# Substitutions in a nanobody against a Corynebacterium DUF2218 protein

Target, a DUF2218 domain-containing protein from Corynebacterium: MYGVSMSETVTSTARVRLSSPGRCGKRLAAHFAQTIDATWDSDGSKGLFKFPDATCDVIGTDGVLMFSVEGPRDGVEEAERQVATRLIHIANEDDVVVEWLRGGETVARFSRDSA

Starting nanobody (VHH): EVQLLESGGGLVQPGGSLRLSCAASGFTFSEAPMSWVRQAPGKGPEWVSGIIGVFDLTYYADSVKGRFTISRDNSKNTLYLQMNSLRAEDTAVYYCARKRSLYLFFGTNFDYRGQGTLVTVSS

Here is the predicted structure of the unmutated complex.
């Protein structure tokens, strides 16, 4: 493919330890559903949040929520912030940290003090 | 272009072992969730095992736990499935699949798969 510039899609991931991951996932989806297409499947412990310029998918396993946000960089960075700050609020736990990884490197980190 | 090529299938006796390989190209192999899905003759697809490479986490269907091991070599862009203590019910075409997202990780849906490699477990 000669000379054609494609929009770059990036993917950020986070794994967040929570005392009630399914409850947090459901509440996250309910919050975002006020403004975007956001759903939570309680039986499958998974969710999908369709932000304007990024898609966030979520699965809950073994005491954690795992997130993946994909889209253009600016959209992903905004979704990272929105998901992390709301999750920290919903979880209301002192030790919750959301660390976003891209290519194995930390690209953003949110906690109760920084949220 | 995403390409996945499975190999290593064959005819094996019950109790035997096989190692499947999946050569991958066209995407960032180390970051993509990947899985093995199998389809026995006349049956629907069944999720077998998967790896969430970003976190180096592996998962297995109950039917294969303790007998199968998923692994990968990021330097060779290759996914593996070591199958031990094989049983007749493991007979199937085995597909290597790249999962589009974490949401689809445990399902039999995938954005890309290979052509499959046949494993036949028979006396």
């Amino acid at each position: 493919m000669y000379g054609v510039s494609m929009s770059e899609t990036v993917t950020s991931t986070a794994r967040v330890r929570l005392s009630s991951p399914g409850r947090c996932g459901k509440r996250l989806a309910a919050h975002f559903a006020q403004t975007i297409d956001a759903t939570w499947d309680s039986d499958g412990s998974k969710g999908l949040f369709k932000f304007p310029d990024a898609t966030c998918d979520v699965i809950g396993t073994d005491g954690v929520l795992m997130f993946s946000v994909e889209g253009p960089r600016d959209g992903v960075e905004e979704a990272e912030r929105q998901v992390a700050t709301r999750l920290i609020h919903i979880a209301n736990e002192d030790d919750v940290v959301v660390e976003w990884l891209r290519g194995g490197e930390t690209v953003a980190r949110f906690s109760r003090d920084s949220a | 272009e995403v390409q996945l090529l499975e190999s290593g299938g064959g005819l094996v006796q019950p109790g035997g072992s096989l190692r499947l390989s999946c050569a991958a190209s066209g995407f960032t192999f180390s970051e993509a969730p990947m899985s093995w899905v199998r389809q026995a003759p006349g049956k629907g697809p069944e999720w077998v095992s998967g790896i969430i490479g970003v976190f180096d986490l592996t998962y297995y269907a109950d039917s294969v736990k303790g007998r199968f091991t998923i692994s990968r070599d990021n330097s060779k862009n290759t996914l593996y499935l070591q199958m031990n203590s094989l049983r007749a019910e493991d007979t199937a075409v085995y597909y290597c699949a790249r999962k589009r997202s974490l949401y689809l990780f445990f399902g039999t849906n995938f954005d890309y798969r290979g052509q499959g490699t046949l494993v036949t477990v028979s006396s």

The site lies mostly on the target's β-strands, where hydrophobic Ile59 and Met66 sit among polar and charged residues such as Thr13, Arg15, Lys46 and Asp57. The starting binder covers the Thr13, Arg15 and Met66 side with CDR2, while CDR3 reaches from Met66 across to Asp57 and Lys46. Residues are numbered sequentially along each chain, not by an antibody scheme.

All structures and binding effects here are computed predictions, with no experimental measurement behind them. Each mutant is compared with the baseline, the best design so far, which at first is the starting nanobody.

## F55V

Binder Phe55, in CDR2, lies against target Thr13, Ala14, Arg15 and Met66. Replacing it with valine is predicted to destabilize the complex. The mutant has no reliable pose, so its contacts are unknown, but a short, branched side chain probably cannot cover the surface that the ring spans.

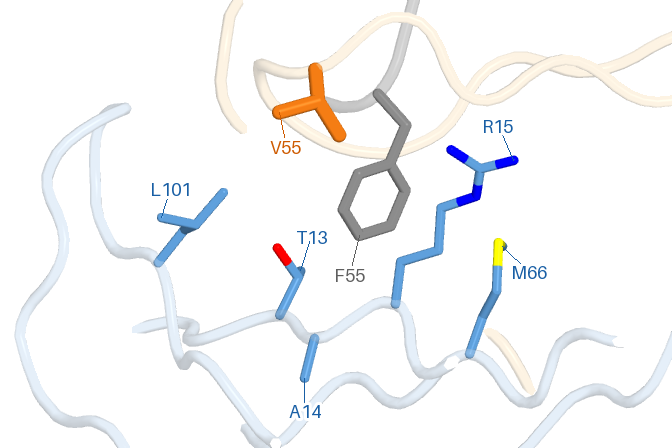
F55V, with the old side chain in gray, the new one in orange, and target Thr13, Ala14, Arg15, Met66 and Leu101 in blue. Each close-up shows one of several predicted models, with close polar atoms joined by dashes; the discussion ignores those that don't recur across predictions.

## L102V

In CDR3, valine replaces Leu102, which rests on target Ile59, Met66, Phe67 and Ser68. The predicted effect is destabilizing, and the binder's placement becomes uncertain. Valine is still hydrophobic but is a carbon shorter and branches next to the backbone, so it may fall short of this patch.

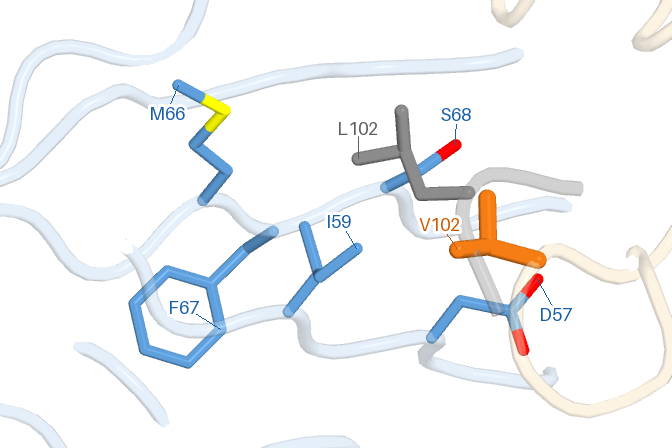
L102V beside target Asp57, Ile59, Met66, Phe67 and Ser68.

## F55W

Tryptophan puts a larger ring system where binder Phe55 meets target Thr13, Ala14, Arg15 and Met66. The substitution is predicted to destabilize the complex. No dependable pose shows why, though the indole may be too bulky to lie as the phenyl ring does.

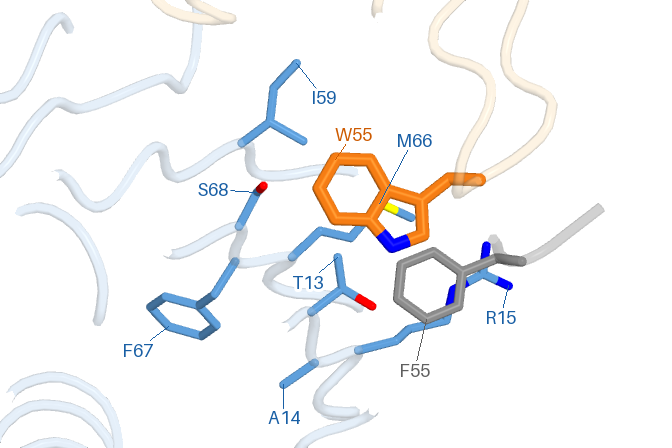
F55W with target residues including Thr13, Arg15, Ile59 and Met66.

## E31H

Binder Glu31, in CDR1, only grazes the target loop at Gly103 and Gly104. With histidine in its place, the complex is predicted to be less stable, and its geometry is unsettled. The loss of negative charge might matter, but such light contacts do not explain the result.

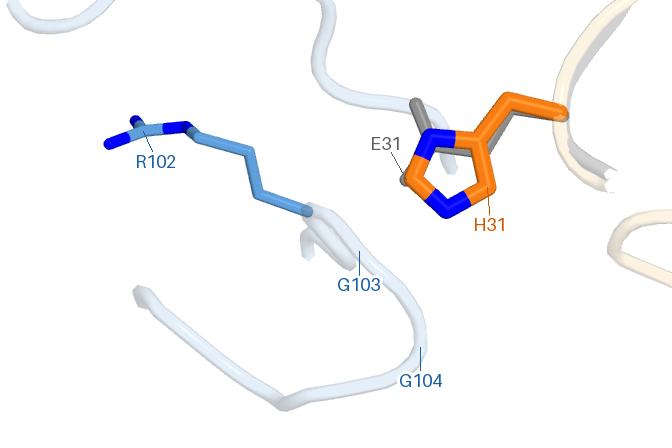
E31H laid onto the baseline pose, near target Arg102, Gly103 and Gly104.

## F55Q

This mutant trades the binder's Phe55 ring, which covers target Thr13 through Arg15 and Met66, for glutamine. Destabilization is predicted, with no trustworthy pose to inspect. Glutamine has reach, but its flexible, polar side chain is probably a poor substitute for a flat nonpolar face.

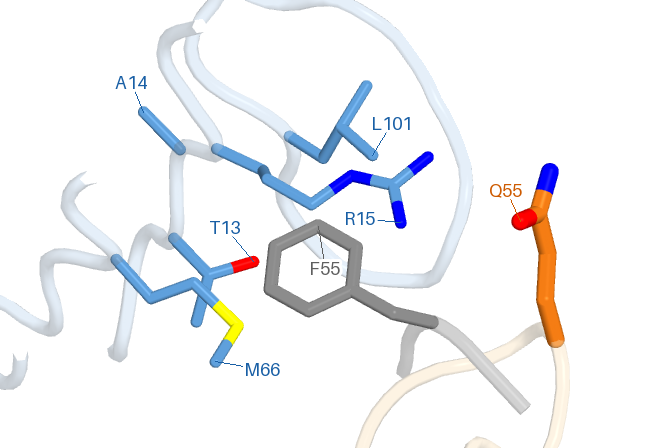
F55Q superimposed on the baseline pose, with target Thr13, Ala14, Arg15, Met66 and Leu101.

## F55Y

Tyrosine adds just a hydroxyl to binder Phe55, the ring lying on target Thr13, Ala14, Arg15 and Met66. The addition is predicted to destabilize the complex, and the new contacts cannot be assigned. Taken with valine, tryptophan and glutamine, this suggests that the position suits both the size and the nonpolar character of phenylalanine.

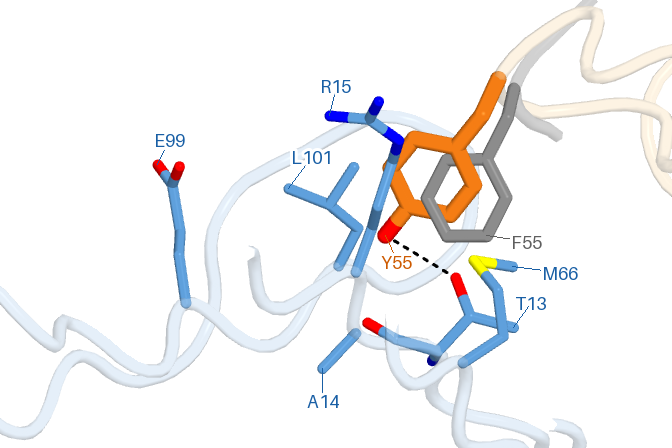
F55Y among target Thr13, Ala14, Arg15, Met66, Glu99 and Leu101.

## V54L

Binder Val54, which touches target Thr13 from CDR2, becomes leucine. The calculation predicts a less stable complex and gives no firm binding geometry. The longer side chain may crowd this edge of the site or disturb the turn that presents binder Phe55.

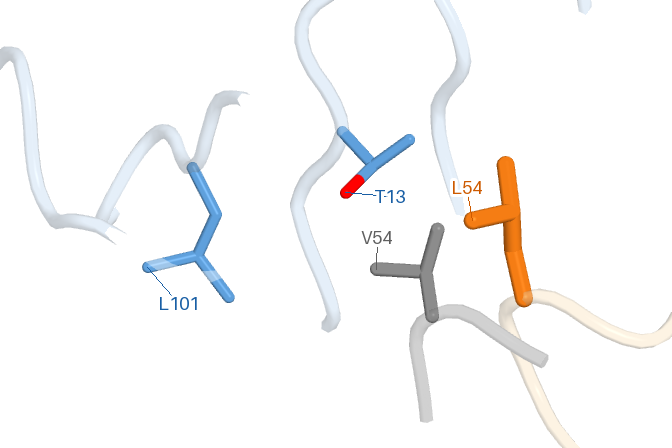
V54L next to target Thr13 and Leu101.

## L102Y

Tyrosine takes the place of binder Leu102 over target Ile59, Met66, Phe67 and Ser68. This is predicted to destabilize the complex, leaving the pose in doubt. Since both a smaller aliphatic residue and a larger aromatic one fare worse, the patch probably favors leucine's particular shape.

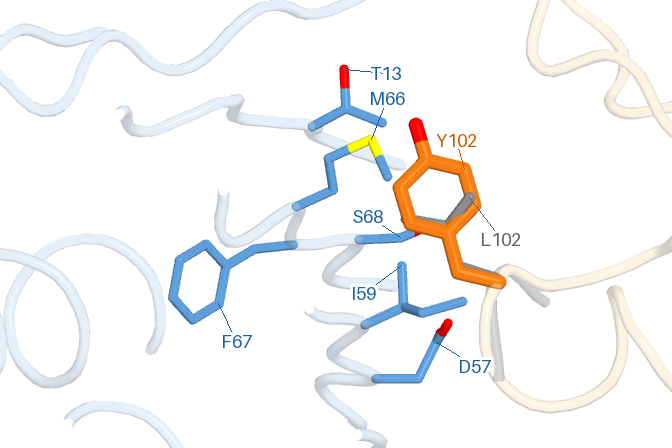
L102Y with target Thr13, Asp57, Ile59, Met66, Phe67 and Ser68.

## Y103F

Binder Tyr103, in CDR3, lies along target Lys46, Gly47, Leu48 and Asp57. Phenylalanine keeps the ring and removes the hydroxyl. The mutant complex is predicted to be destabilized and cannot be modelled with confidence. A polar tip may suit this part of the surface, although the baseline shows no hydrogen bond from the hydroxyl to account for the loss.

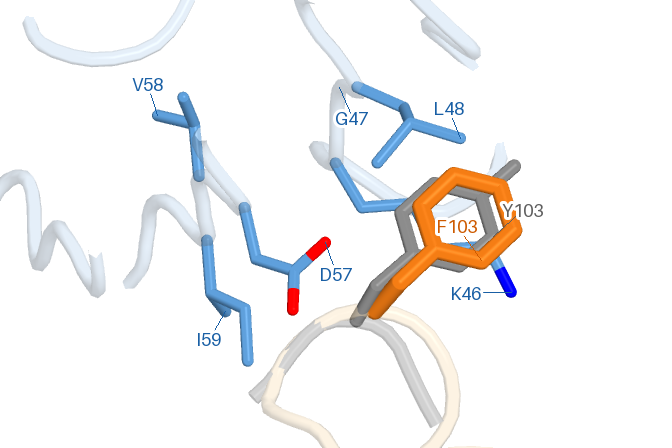
Y103F alongside target Lys46, Gly47, Leu48 and Asp57 through Ile59.

## I52Y

In CDR2, Ile52 leans on target Met66 and is here replaced by tyrosine. Predicted stability falls, and no clear pose emerges. A compact aliphatic side chain is a natural partner for methionine, whereas a long, rigid ring may be hard to accommodate.

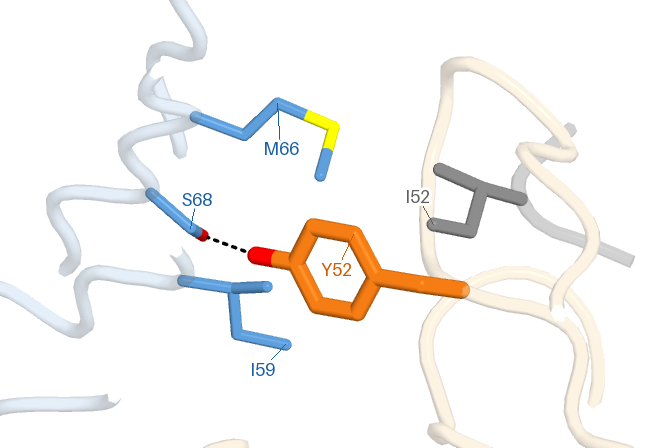
I52Y near target Ile59, Met66 and Ser68.

## G107T

The baseline is still the starting nanobody, whose CDR3 residue Gly107 makes no lasting contact with the target. Threonine here is predicted to stabilize the complex, and G107T enters the baseline. The new residue only brushes target Lys46. Because glycine allows many backbone conformations and threonine far fewer, the gain may come more from steadying CDR3 than from that contact.

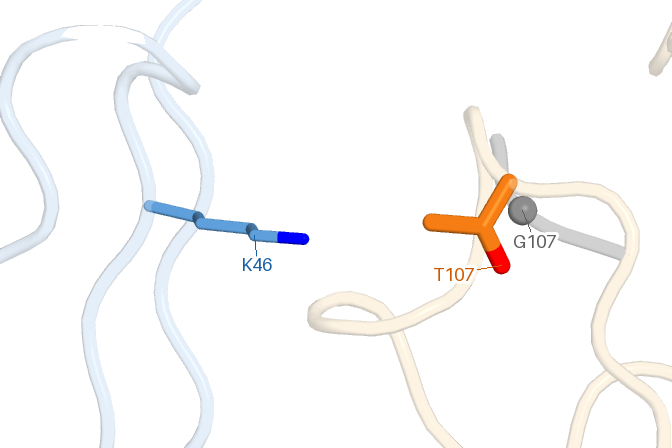
G107T and target Lys46.

## L57N

On the G107T baseline, binder Leu57 in CDR2 rests against target Arg15. Asparagine, similar in size but polar and neutral, is predicted to destabilize the complex strongly. The mutant's contacts are unresolved. It plausibly gives up nonpolar packing along the arginine side chain without offering a complementary charge in return.

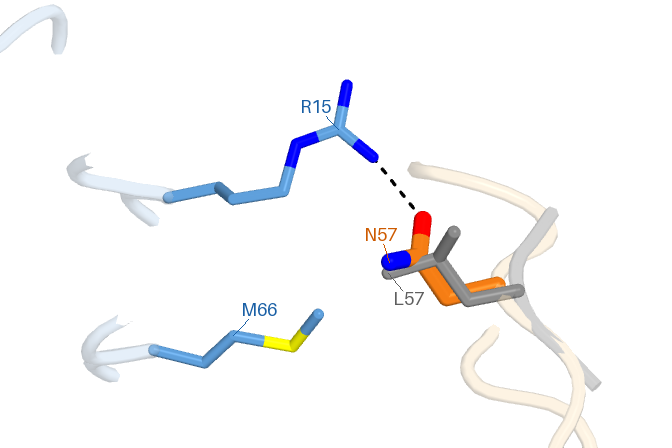
L57N beside target Arg15 and Met66.

## R100Y

Tyrosine replaces binder Arg100, a CDR3 residue with no persistent target contact. A large destabilization is predicted, and the binder cannot be placed reliably. Direct contacts do not account for this. The arginine may support the loop's conformation or contribute through longer-range electrostatics.

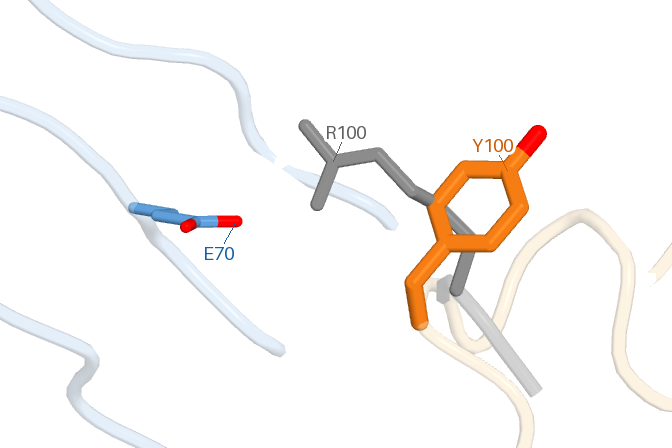
R100Y with target Glu70.

## R100L

The same binder Arg100, without a steady partner on the target, now becomes leucine. This substitution is also predicted to destabilize the complex greatly, again without a credible pose. Aromatic and aliphatic replacements both remove the charged guanidinium group, which suggests that its charge or its hydrogen bonding within the binder matters.

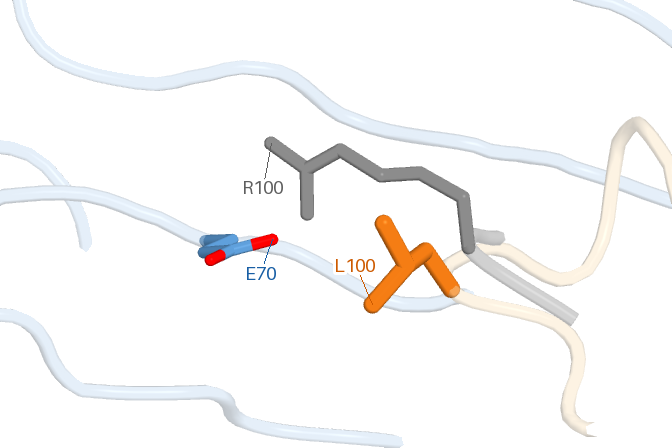
R100L with target Glu70.

## P33N

Binder Pro33, in CDR1, has no consistent contact with the target and is changed to asparagine. The complex is predicted to be stabilized, so the baseline becomes P33N/G107T. Asn33 does not engage the target either, and binder Val54 loses its packing against target Thr13, so the contacts leave the gain unexplained. Releasing proline's backbone constraint may let the neighboring loops settle differently.

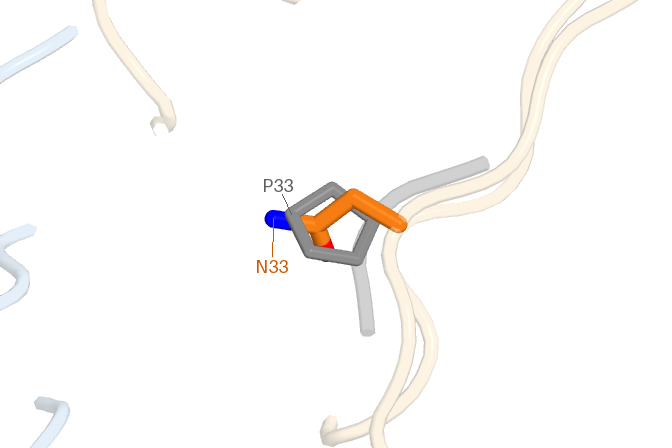
P33N, with no target residue close enough to be drawn.

## L57D

Aspartate replaces binder Leu57, which still lies against target Arg15. The substitution is predicted to stabilize the complex strongly and is carried forward, giving P33N/L57D/G107T.

Binder Asp57 forms a salt bridge with target Arg15 and packs against both Arg15 and Met66. Nearby, binder Phe55 exchanges its contact with target Met66 for one with target Leu101. In CDR3, Leu102 and Tyr103 gain backbone hydrogen bonds to the target's own Asp57. Charge pairing probably anchors CDR2 and helps seat the rest of the interface. The contrast with asparagine, nearly identical in shape but neutral, supports this reading, although that mutant lacks P33N.

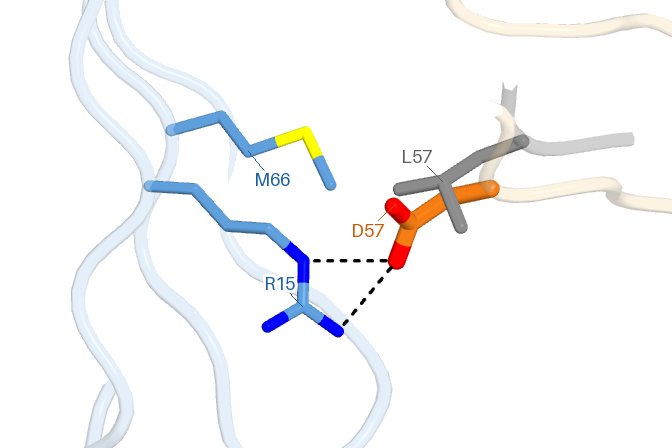
L57D beside target Arg15 and Met66.

## I52Y on the P33N/L57D/G107T baseline

Binder Ile52 still contacts target Met66, and tyrosine now replaces it in this altered setting. The prediction is a sharply destabilized complex.

Tyr52 keeps the Met66 contact and hydrogen bonds to the backbone of target Ala14 and Phe67, while binder Tyr59 and Phe106 also come to rest on Met66. However, binder Asp57 loses its contact with Met66, and binder Tyr103 loses both its packing and its backbone hydrogen bond to target Asp57. The larger ring seems to shift the interface, at a cost that its new hydrogen bonds do not repay. Ile52 stays.

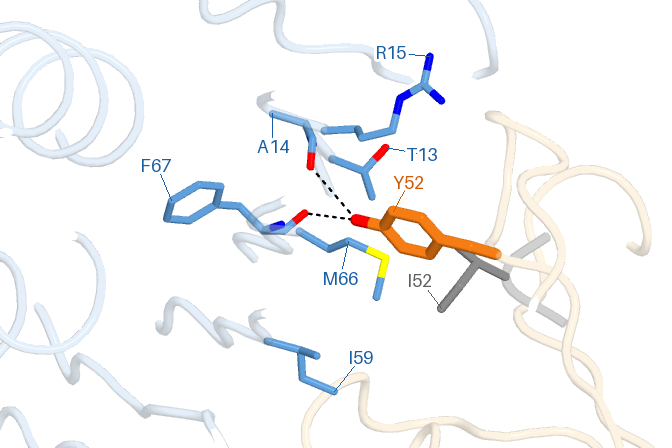
I52Y among target Thr13, Ala14, Arg15, Ile59, Met66 and Phe67.

## Y103S

In the baseline, binder Tyr103 covers target Lys46, Gly47, Leu48 and Asp57, and its backbone hydrogen bonds to that aspartate. Shortening it to serine is predicted to destabilize the complex severely.

Ser103 makes only glancing contact with target Lys46, Asp57 and Ile59, and the backbone hydrogen bonds from binder positions 102 and 103 are both gone. The ring probably holds this stretch of CDR3 in register as well as covering surface. Given the earlier Y103F result, neither a ring nor a hydroxyl alone appears to match tyrosine.

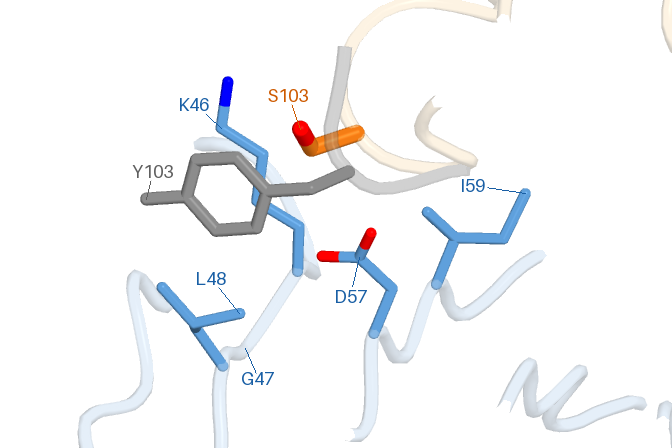
Y103S alongside target Lys46, Gly47, Leu48, Asp57 and Ile59.

## S101N

Binder Ser101, in CDR3, hydrogen bonds to target Asp57. Asparagine, a longer polar residue, is predicted to destabilize the complex, so serine is retained. Asn101 touches the aspartate without hydrogen bonding to it, and binder Tyr103 loses its backbone bond to the same residue. Serine's short hydroxyl likely fits a spacing that the amide cannot.

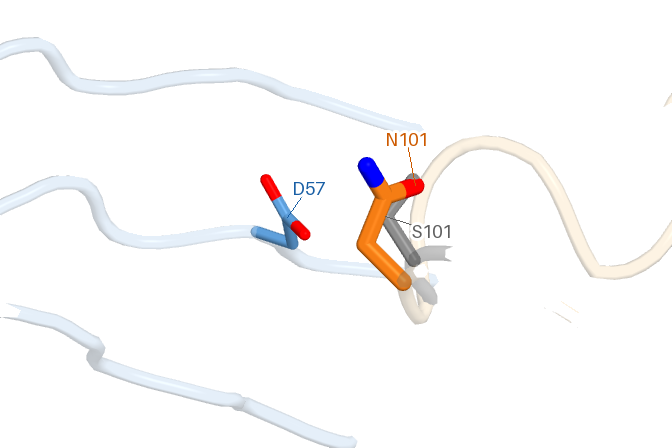
S101N next to target Asp57.

## P33N/L57D/G107T

The highest-ranked design in the series carries P33N/L57D/G107T, a combination predicted to stabilize the complex greatly relative to the starting nanobody. Its interface is modelled with confidence.

Final sequence: EVQLLESGGGLVQPGGSLRLSCAASGFTFSEANMSWVRQAPGKGPEWVSGIIGVFDDTYYADSVKGRFTISRDNSKNTLYLQMNSLRAEDTAVYYCARKRSLYLFFTTNFDYRGQGTLVTVSS

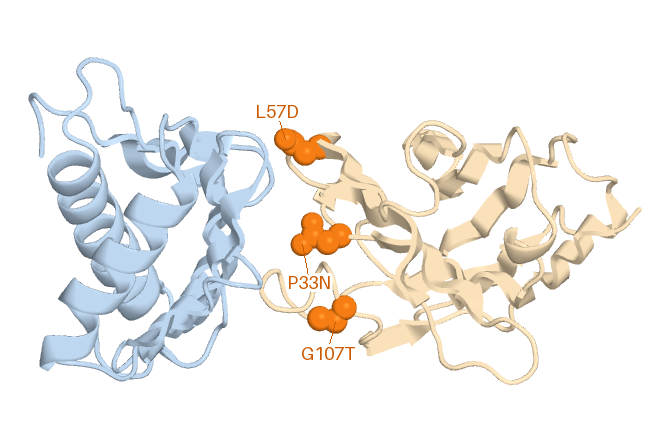
The whole final complex, with the target in pale blue, the binder in pale orange, and the side chains of binder Asn33, Asp57 and Thr107 as orange spheres.

## What the target wants from a binder

In CDR2, the predictions favor a negative charge beside closely fitted hydrophobic residues. Binder Asp57 pairs with target Arg15, Ile52 rests on target Met66, and Phe55 lays a plain phenyl ring across target Thr13, Ala14, Arg15 and Leu101. Binder Tyr59 adds a contact with target Thr61, although no mutant tests it.

In CDR3, they favor serine at 101, leucine at 102 and tyrosine at 103. This segment hydrogen bonds to target Asp57 through the serine and the backbone of its neighbors. The leucine covers the target patch around Ile59 and Met66, and the tyrosine lies over target Lys46 through Leu48. At binder positions with little or no direct contact, the predictions prefer Glu31, Asn33, Arg100 and Thr107, possibly for their effects on loop shape or charge.

The changes to avoid, by these predictions, are extra bulk at binder positions 52 and 54, a neutral amide at 57, and an uncharged, hydrophobic replacement for Arg100. Altering the size or polarity of binder Phe55, Ser101, Leu102 or Tyr103 is also disfavored, even by a single hydroxyl at 55 or 103. New contacts appear to be worth little if they loosen the hold of CDR3 on target Asp57.